The target is a DNA-binding protein from Gammaproteobacteria.

Target sequence: MQQLAIKDADQVQKLLIAPPVMPWRDFAAWVQLSDDVVEHWVKRGYLPTVKIGRYRMVNIALLTHQLLNDEYEV

Starting minibinder: SISEEEKEIKEIIEKAEELLEIFSKIVKLVKASKMPKEKKEKLQKEYDEKKKGYDEAVKNGDKDELADALKDVFLAGIKNALQLLKSQ

This is the structural model for those sequences.
């Protein structure tokens, strides 16, 4: 039972101590979702991203800001 | 092929269900928190609506619909987590 509470806190802490940008495949691994799903989101424009070199990076800082300010859910 | 897509859908659901179990607990923590009642109710309604859409997408078995519904419930779940931490 304590193991479940620790796992829950670890998931939330990951969102707090994330780098401001992350390649989208690393983001998929970080949130523990399939690459296919996150690739679909990136292609549809569902997540804020920026291209740095050859990498499409999820803009975690902007996503967090938007969700914390309760300004929209997109 | 169809068999390969069915395997992909199964894998998407399996990973998603683990995350959604965590979100379910976070939503319960939000409900028990000292956040203003109106804010807690809004967050819970948003999450429940998106979770319902995810459940329907699982029943329909379409990969794109599933990914779309999963985006909505994922963002609602993360929003609950972030708002809970902000309130503390």

Every structure and outcome here is a computer prediction of how the two proteins meet, and none is a laboratory measurement.

## Trial 1

The starting design is the first reference. What happens with the binder replacements K25S+F74A, in helices 1 and 3?

Result: The variant ranks worse and is set aside. F74 rests against the target's F27, V31, L33 and W41, whereas alanine only grazes L33 and W41. Position 25 makes little contact either way, so the vacated hydrophobic patch is the likelier cause.

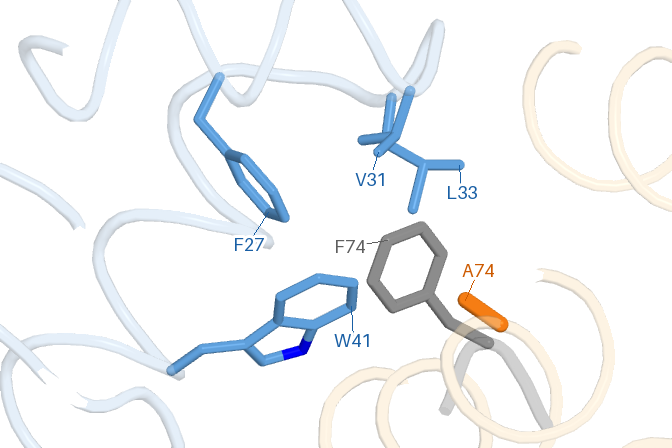
F74A near the target's F27, V31, L33 and W41, with the old side chain gray, the new one orange and target residues blue. Only one of the repeated predictions is pictured each time, with dashes for its possible hydrogen bonds; a bond that most other predictions lack is treated as absent in the text.

## Trial 2

How does the binder fare with K50Y in helix 2 and D68P in helix 3?

Result: It ranks far worse, so the reference stands. Neither residue at position 50 holds a steady contact. D68 hydrogen-bonds to the target's H40 and Y46, which proline cannot do. Proline may also distort the helix, consistent with the binder's nearby K63 and D64 losing contacts.

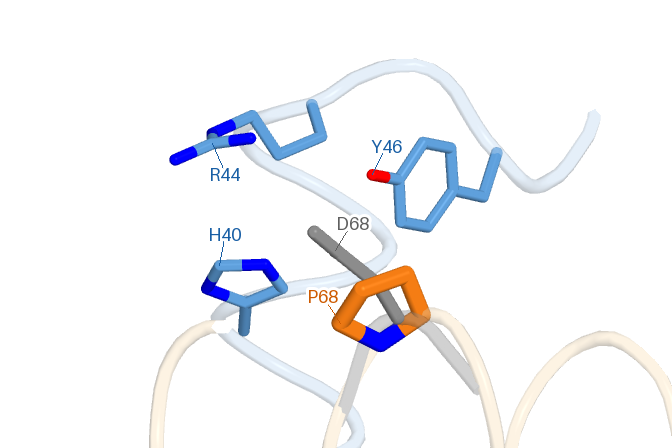
D68P beside the target's H40, R44 and Y46.

## Trial 3

What comes of F74Y+L75F, neighbors in helix 3?

Result: The pair ranks better and becomes the reference. Y74 stays against the target's F27, V31 and W41, though it leaves L33. Where L75 only brushes the target's L47, L63 and L67, F75 settles onto them. Fuller coverage of this hydrophobic surface plausibly helps, but neither replacement is tested alone.

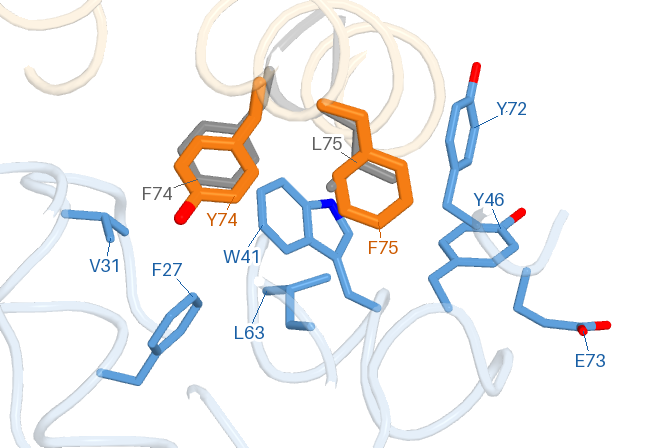
F74Y+L75F among the target's F27, V31, W41, Y46 and L63.

## Trial 4

Where does F75Q+K79E, also in helix 3, leave the design?

Result: It ranks far worse and is dropped. No reliable binding arrangement emerges, so only the old contacts offer clues. Glutamine would bring a polar group to the target's L47, L63 and L67, and glutamate would replace a lysine that forms a salt bridge with the target's D70.

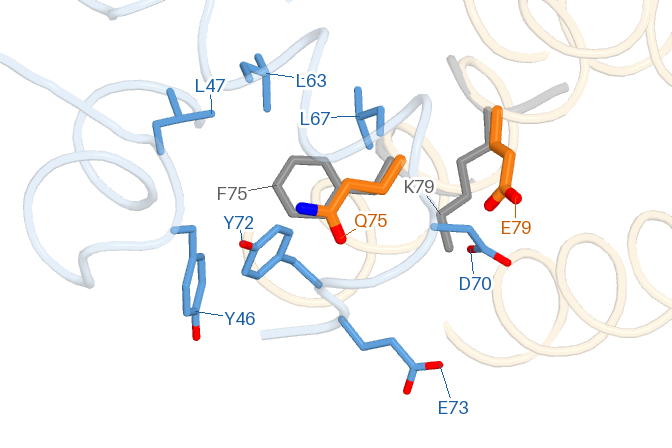
F75Q+K79E near the target's L47, L63, L67 and D70.

## Trial 5

What follows from L19A in helix 1 together with A67E in helix 3?

Result: This design ranks better and takes over as the reference. A19 gives up leucine's contacts with the target's L15 and L33. E67 adds a hydrogen bond to the target's H40, although it lies near the similarly charged D36.

The binder also shifts, bringing its L29 onto the target's I6 and its L70 back onto W41. The gain could come from either replacement or from the new seating.

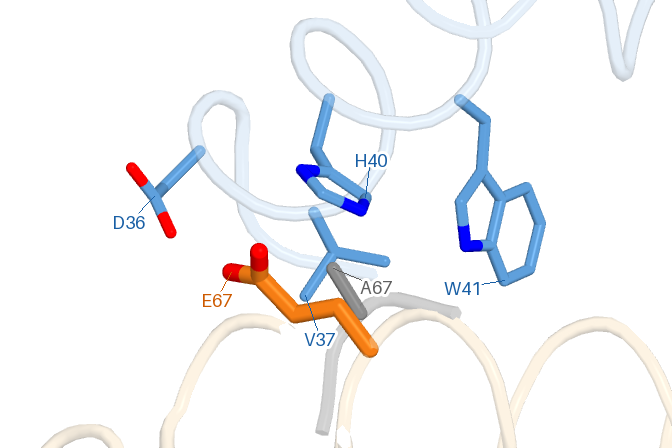
A67E beside the target's D36, V37, H40 and W41.

## Trial 6

Position 67 changes again, along with a residue in helix 1. How does I22N+E67F compare?

Result: It ranks better, and both replacements carry forward in the new reference. N22 hydrogen-bonds to the target's Q11, which isoleucine simply leans on. F67 lies across the target's D36, V37 and H40, giving up the hydrogen bond to H40 but keeping the backbone bond to W41. Removing a negative charge near D36 may help, as may the ring's broad surface or the new bond to Q11.

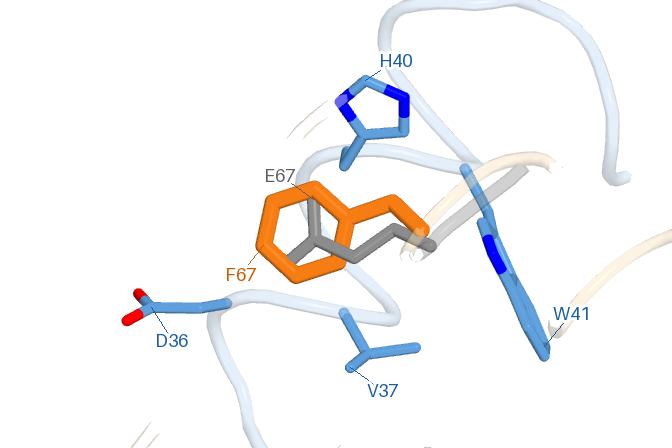
E67F against the target's D36, V37, H40 and W41.

## Trial 7

What is the effect of K79E in helix 3 plus Q88E at the binder's tip?

Result: The variant ranks far worse, leaving the reference unchanged. E79 gains a hydrogen bond to the backbone of the target's Y72, but trades the salt bridge with D70 for a pairing of like charges. E88 loses glutamine's hydrogen bond to the target's Q2. Charge repulsion probably contributes.

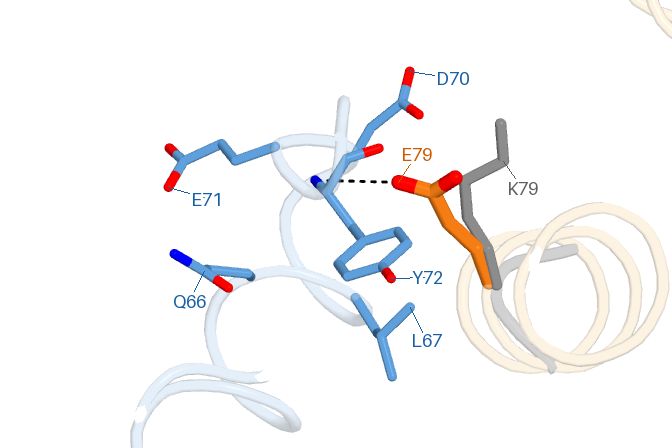
K79E near the target's L67, D70 and Y72.

## Trial 8

How do the helix 3 replacements K79F+K86L perform?

Result: They rank far worse and are discarded, with the binder's placement left uncertain. In the reference, K79 pairs with the target's D70 and K86 hydrogen-bonds to its N69. Hydrophobic side chains can do neither, which suggests that this edge of the site needs polar partners.

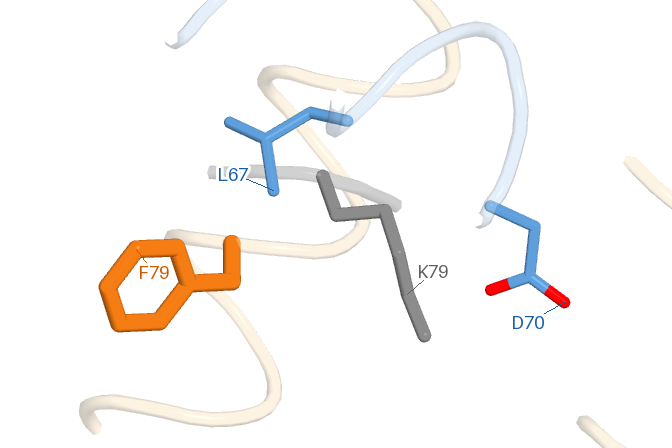
K79F beside the target's L67 and D70.

## Trial 9

What does the binder make of K71A+F75L in helix 3?

Result: The reference stays, as this pair ranks far worse. A71 still touches the target's W41 and Y46, but loses lysine's contact with Y72 and its hydrogen bond to the V74 backbone. L75 keeps Y72 while withdrawing from the target's W41, L47, L63 and L67. The smaller side chains seem to leave this region underfilled.

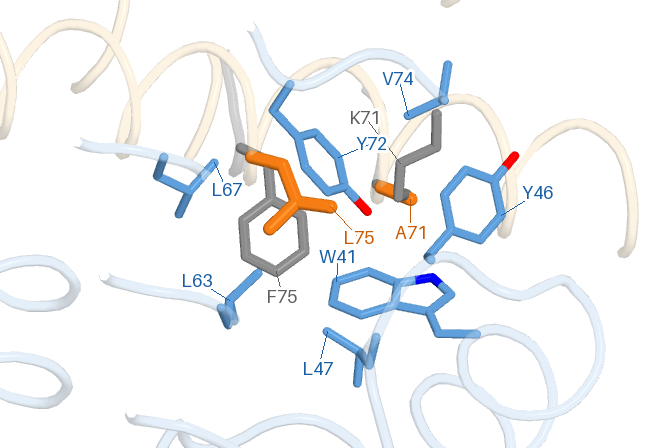
K71A+F75L among the target's W41, Y46, L47, L63, L67, Y72 and V74.

## Trial 10

What if the end of helix 3 receives L82E+K86E?

Result: The design ranks far worse and is not kept. The prediction settles on no dependable pose. L82 sits among the target's V12, L16, L67 and L68, where burying a charge would probably be costly. The second glutamate also removes the lysine that bonds to the target's N69.

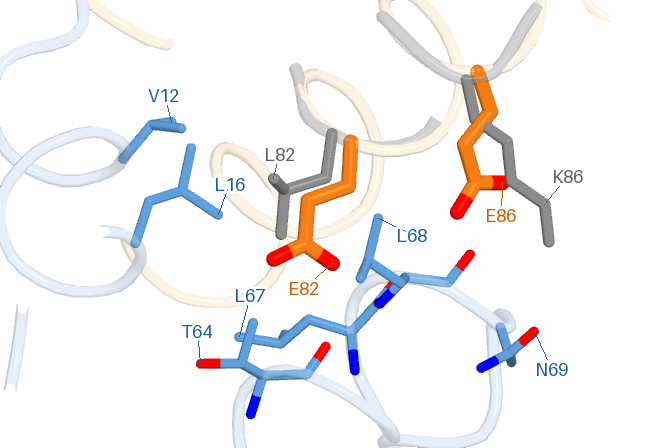
L82E+K86E laid onto the reference pose, near the target's V12, L16, L67, L68 and N69.

## Trial 11

How does F67R+L70K, in helix 3, turn out?

Result: It ranks far worse and is abandoned, with no trustworthy complex to inspect. In the reference, F67 and L70 both cover the target's V37, and L70 also meets W41. Arginine might suit the target's nearby D36, but lysine at position 70 would bring a charge to a largely nonpolar surface.

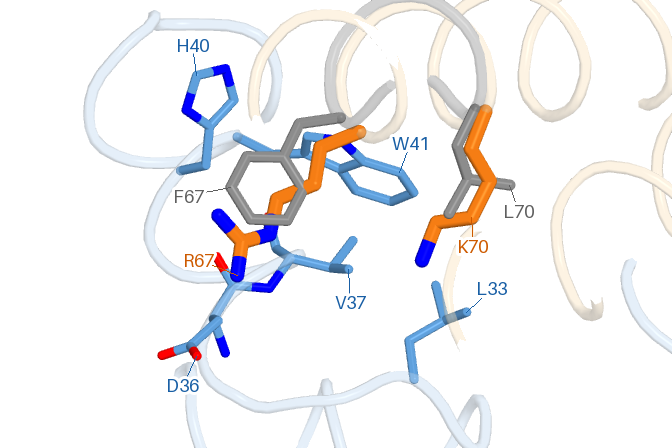
F67R+L70K laid onto the reference pose, near the target's D36, V37, H40 and W41.

## Trial 12

What changes with the adjacent helix 3 replacements A81V+L82Y?

Result: The variant ranks far worse, and the reference holds. V81 reaches the target's D8 and V12, while Y82 touches the same residues as leucine. Yet helix 1 loses its contacts with the target's A5, Q11 and L33. The extra bulk may push the binder into a less suitable position.

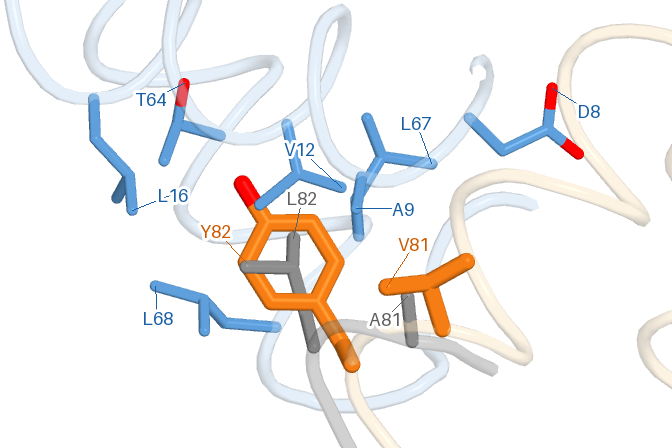
A81V+L82Y near the target's D8, V12, L16, L67 and L68.

## Trial 13

Where does K25D in helix 1, joined by L82F in helix 3, place the design?

Result: It ranks far worse and goes no further. K25 forms a salt bridge with the target's D8, whereas D25 sets one acid against another. F82 retains leucine's partners, but the binder's I78 leaves the target's V12, and its N22 no longer bonds to Q11. Repulsion and crowding are both plausible causes.

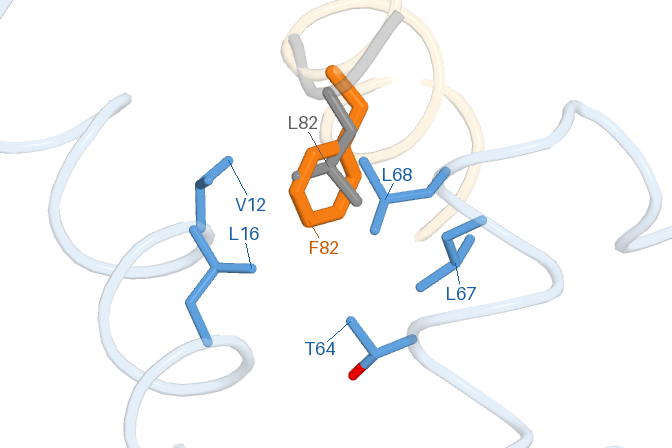
L82F among the target's V12, L16, T64, L67 and L68.

## Trial 14

Now L82F has a different companion in helix 3. What does L82F+L85I do?

Result: This combination also ranks far worse and is left behind. F82 adds contact with the target's T64, but I85 loses leucine's hold on the target's I6 and only skims V12. The binder's K86 also loses its bond to N69. With K25 intact this time, suspicion of the ring at position 82 grows, though I85 may share the blame.

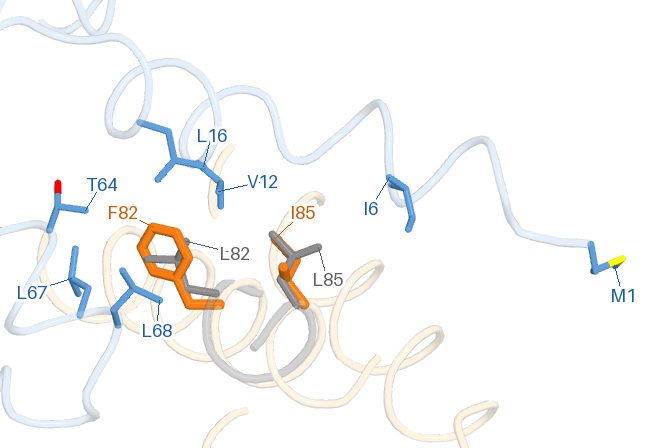
L82F+L85I near the target's I6, V12, L16, T64, L67 and L68.

## Trial 15

How does the design respond to F67K+F75L in helix 3?

Result: It ranks worse, so both phenylalanines remain. K67 preserves the old contacts and adds a salt bridge with the target's D36. L75 again keeps only the target's Y72, and the binder's K79 loses its salt bridge with D70. The new charge pair apparently cannot offset these losses.

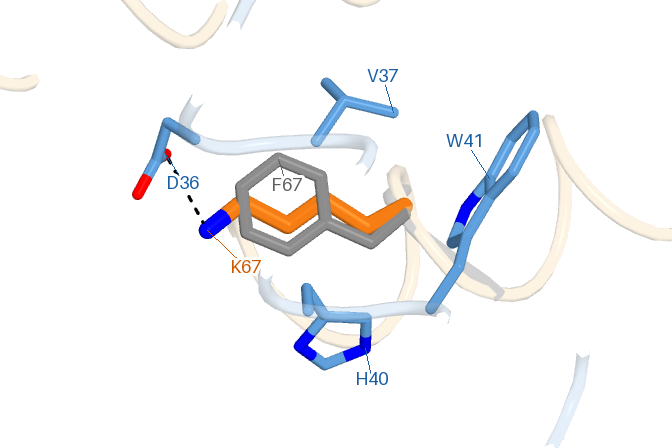
F67K beside the target's D36, V37, H40 and W41.

## Trial 16

What results from K71I in helix 3 and Q88T at the binder's tip?

Result: The pair ranks far worse and is passed over. The binder finds no convincing position. K71 lies along the target's W41, Y46 and Y72 and bonds to the V74 backbone, a reach and polarity that isoleucine lacks. Threonine may also be too short to replace Q88's bond to the target's Q2.

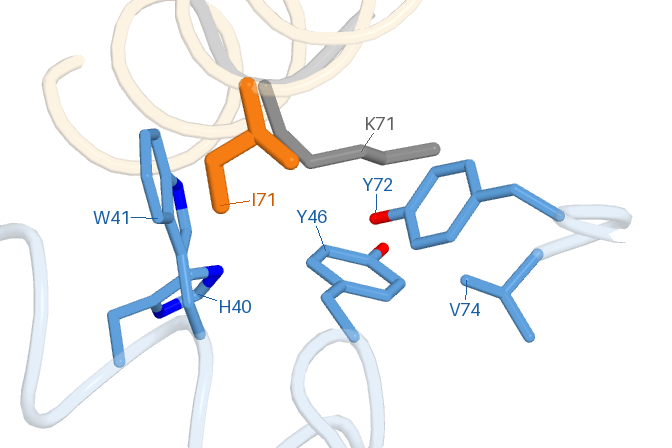
K71I laid onto the reference pose, near the target's W41, Y46, Y72 and V74.

## Trial 17

What happens when the end of helix 3 carries Q83E+K86E?

Result: The design ranks far worse, without a well-defined pose, and the reference is retained. Q83 hydrogen-bonds to the backbone of the target's L67, and K86 to its N69. Charged glutamate cannot donate hydrogen bonds, and added negative charge near the target's D70 may be unwelcome too.

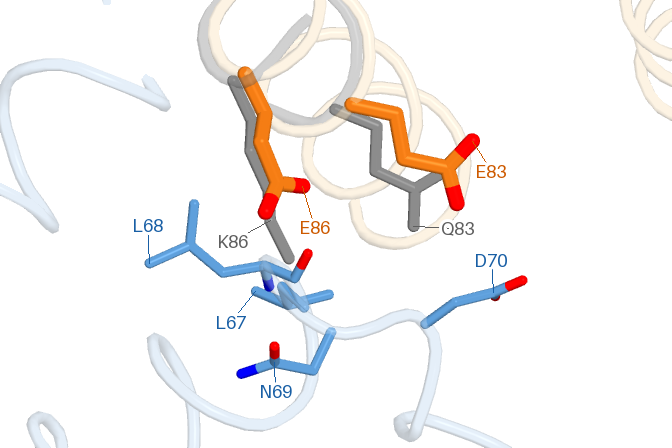
Q83E+K86E laid onto the reference pose, near the target's L67, L68, N69 and D70.

## Trial 18

How does K71R+K86I, in helix 3, measure up?

Result: It ranks far worse and is not adopted. R71 keeps the positive charge and the contacts with the target's W41, Y46 and Y72, but touches V74 without the hydrogen bond. I86 rests on the target's L68 instead of bonding to N69. The new packing seems a poor exchange for the lost bonds.

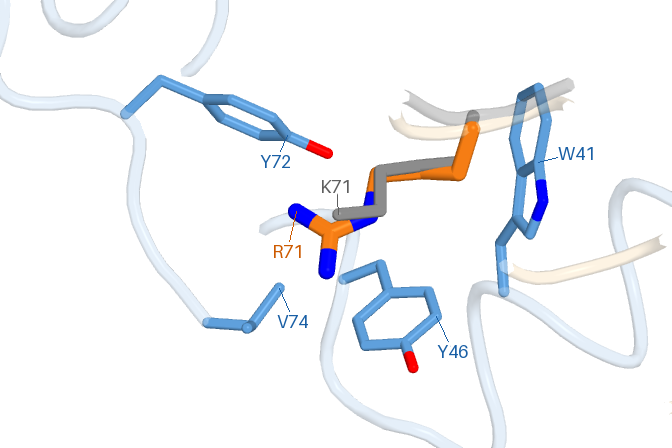
R71 from the K71R replacement beside the target's W41, Y46, Y72 and V74.

## Trial 19

What is the outcome of N22Q in helix 1 with L82W in helix 3?

Result: The variant ranks far worse, and the reference stays in place. Q22 bonds to the backbone of the target's K7 instead of to Q11. W82 gains a hydrogen bond to the target's L68 backbone but leaves L16 and L67. Farther away, the binder's D64 and D68 lose their contact and bond, respectively, with H40, suggesting that the large ring may unseat the helix.

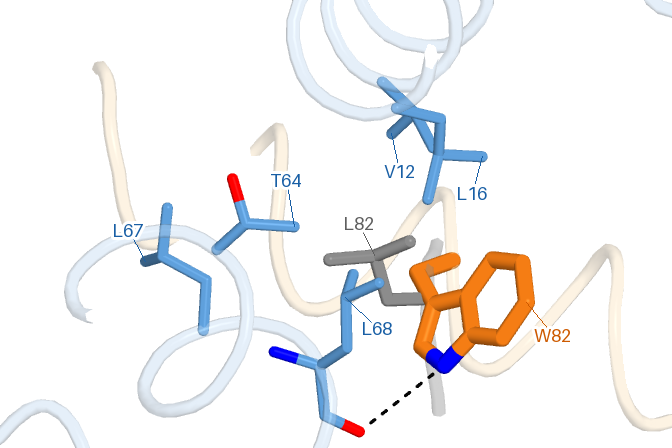
L82W near the target's V12, L16, T64, L67 and L68.

## What this target wants

The best design is the one from trial 6. It carries L19A+I22N+A67F+F74Y+L75F, ranks far better than the start and has a confidently predicted interface.

Final sequence: SISEEEKEIKEIIEKAEEALENFSKIVKLVKASKMPKEKKEKLQKEYDEKKKGYDEAVKNGDKDELFDALKDVYFAGIKNALQLLKSQ

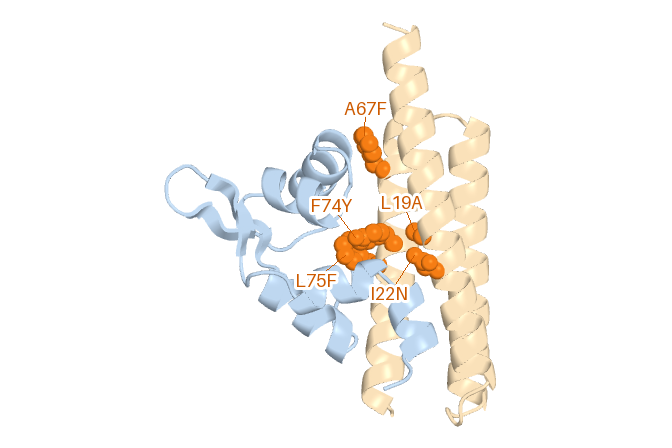
The whole final complex, with the target pale blue, the binder pale orange and side chains that differ from the start as orange spheres.

Because the replacements come in pairs, each position's role is an inference. The predictions favor a hydrophobic face on binder helix 3: aromatic rings at 74 and 75 around the target's W41, phenylalanine at 67 and leucine at 70 over its V37, and leucine at 82 among its V12, L16, L67 and L68.

Around this core, they favor matched polar side chains. Binder D68 meets the target's H40, R44 and Y46, while K71 reaches the V74 backbone. Binder K79, Q83 and K86 engage the target's D70, L67 backbone and N69, respectively. On helix 1, N22 bonds to the target's Q11 and K25 pairs with its D8.

The predictions disfavor smaller side chains at binder positions 74 and 75, aromatic rings at 82, proline at 68 and charges at 70 or 82. They also disfavor acids at 25, 79, 83 or 86, and the loss of lysine at 71, 79 or 86.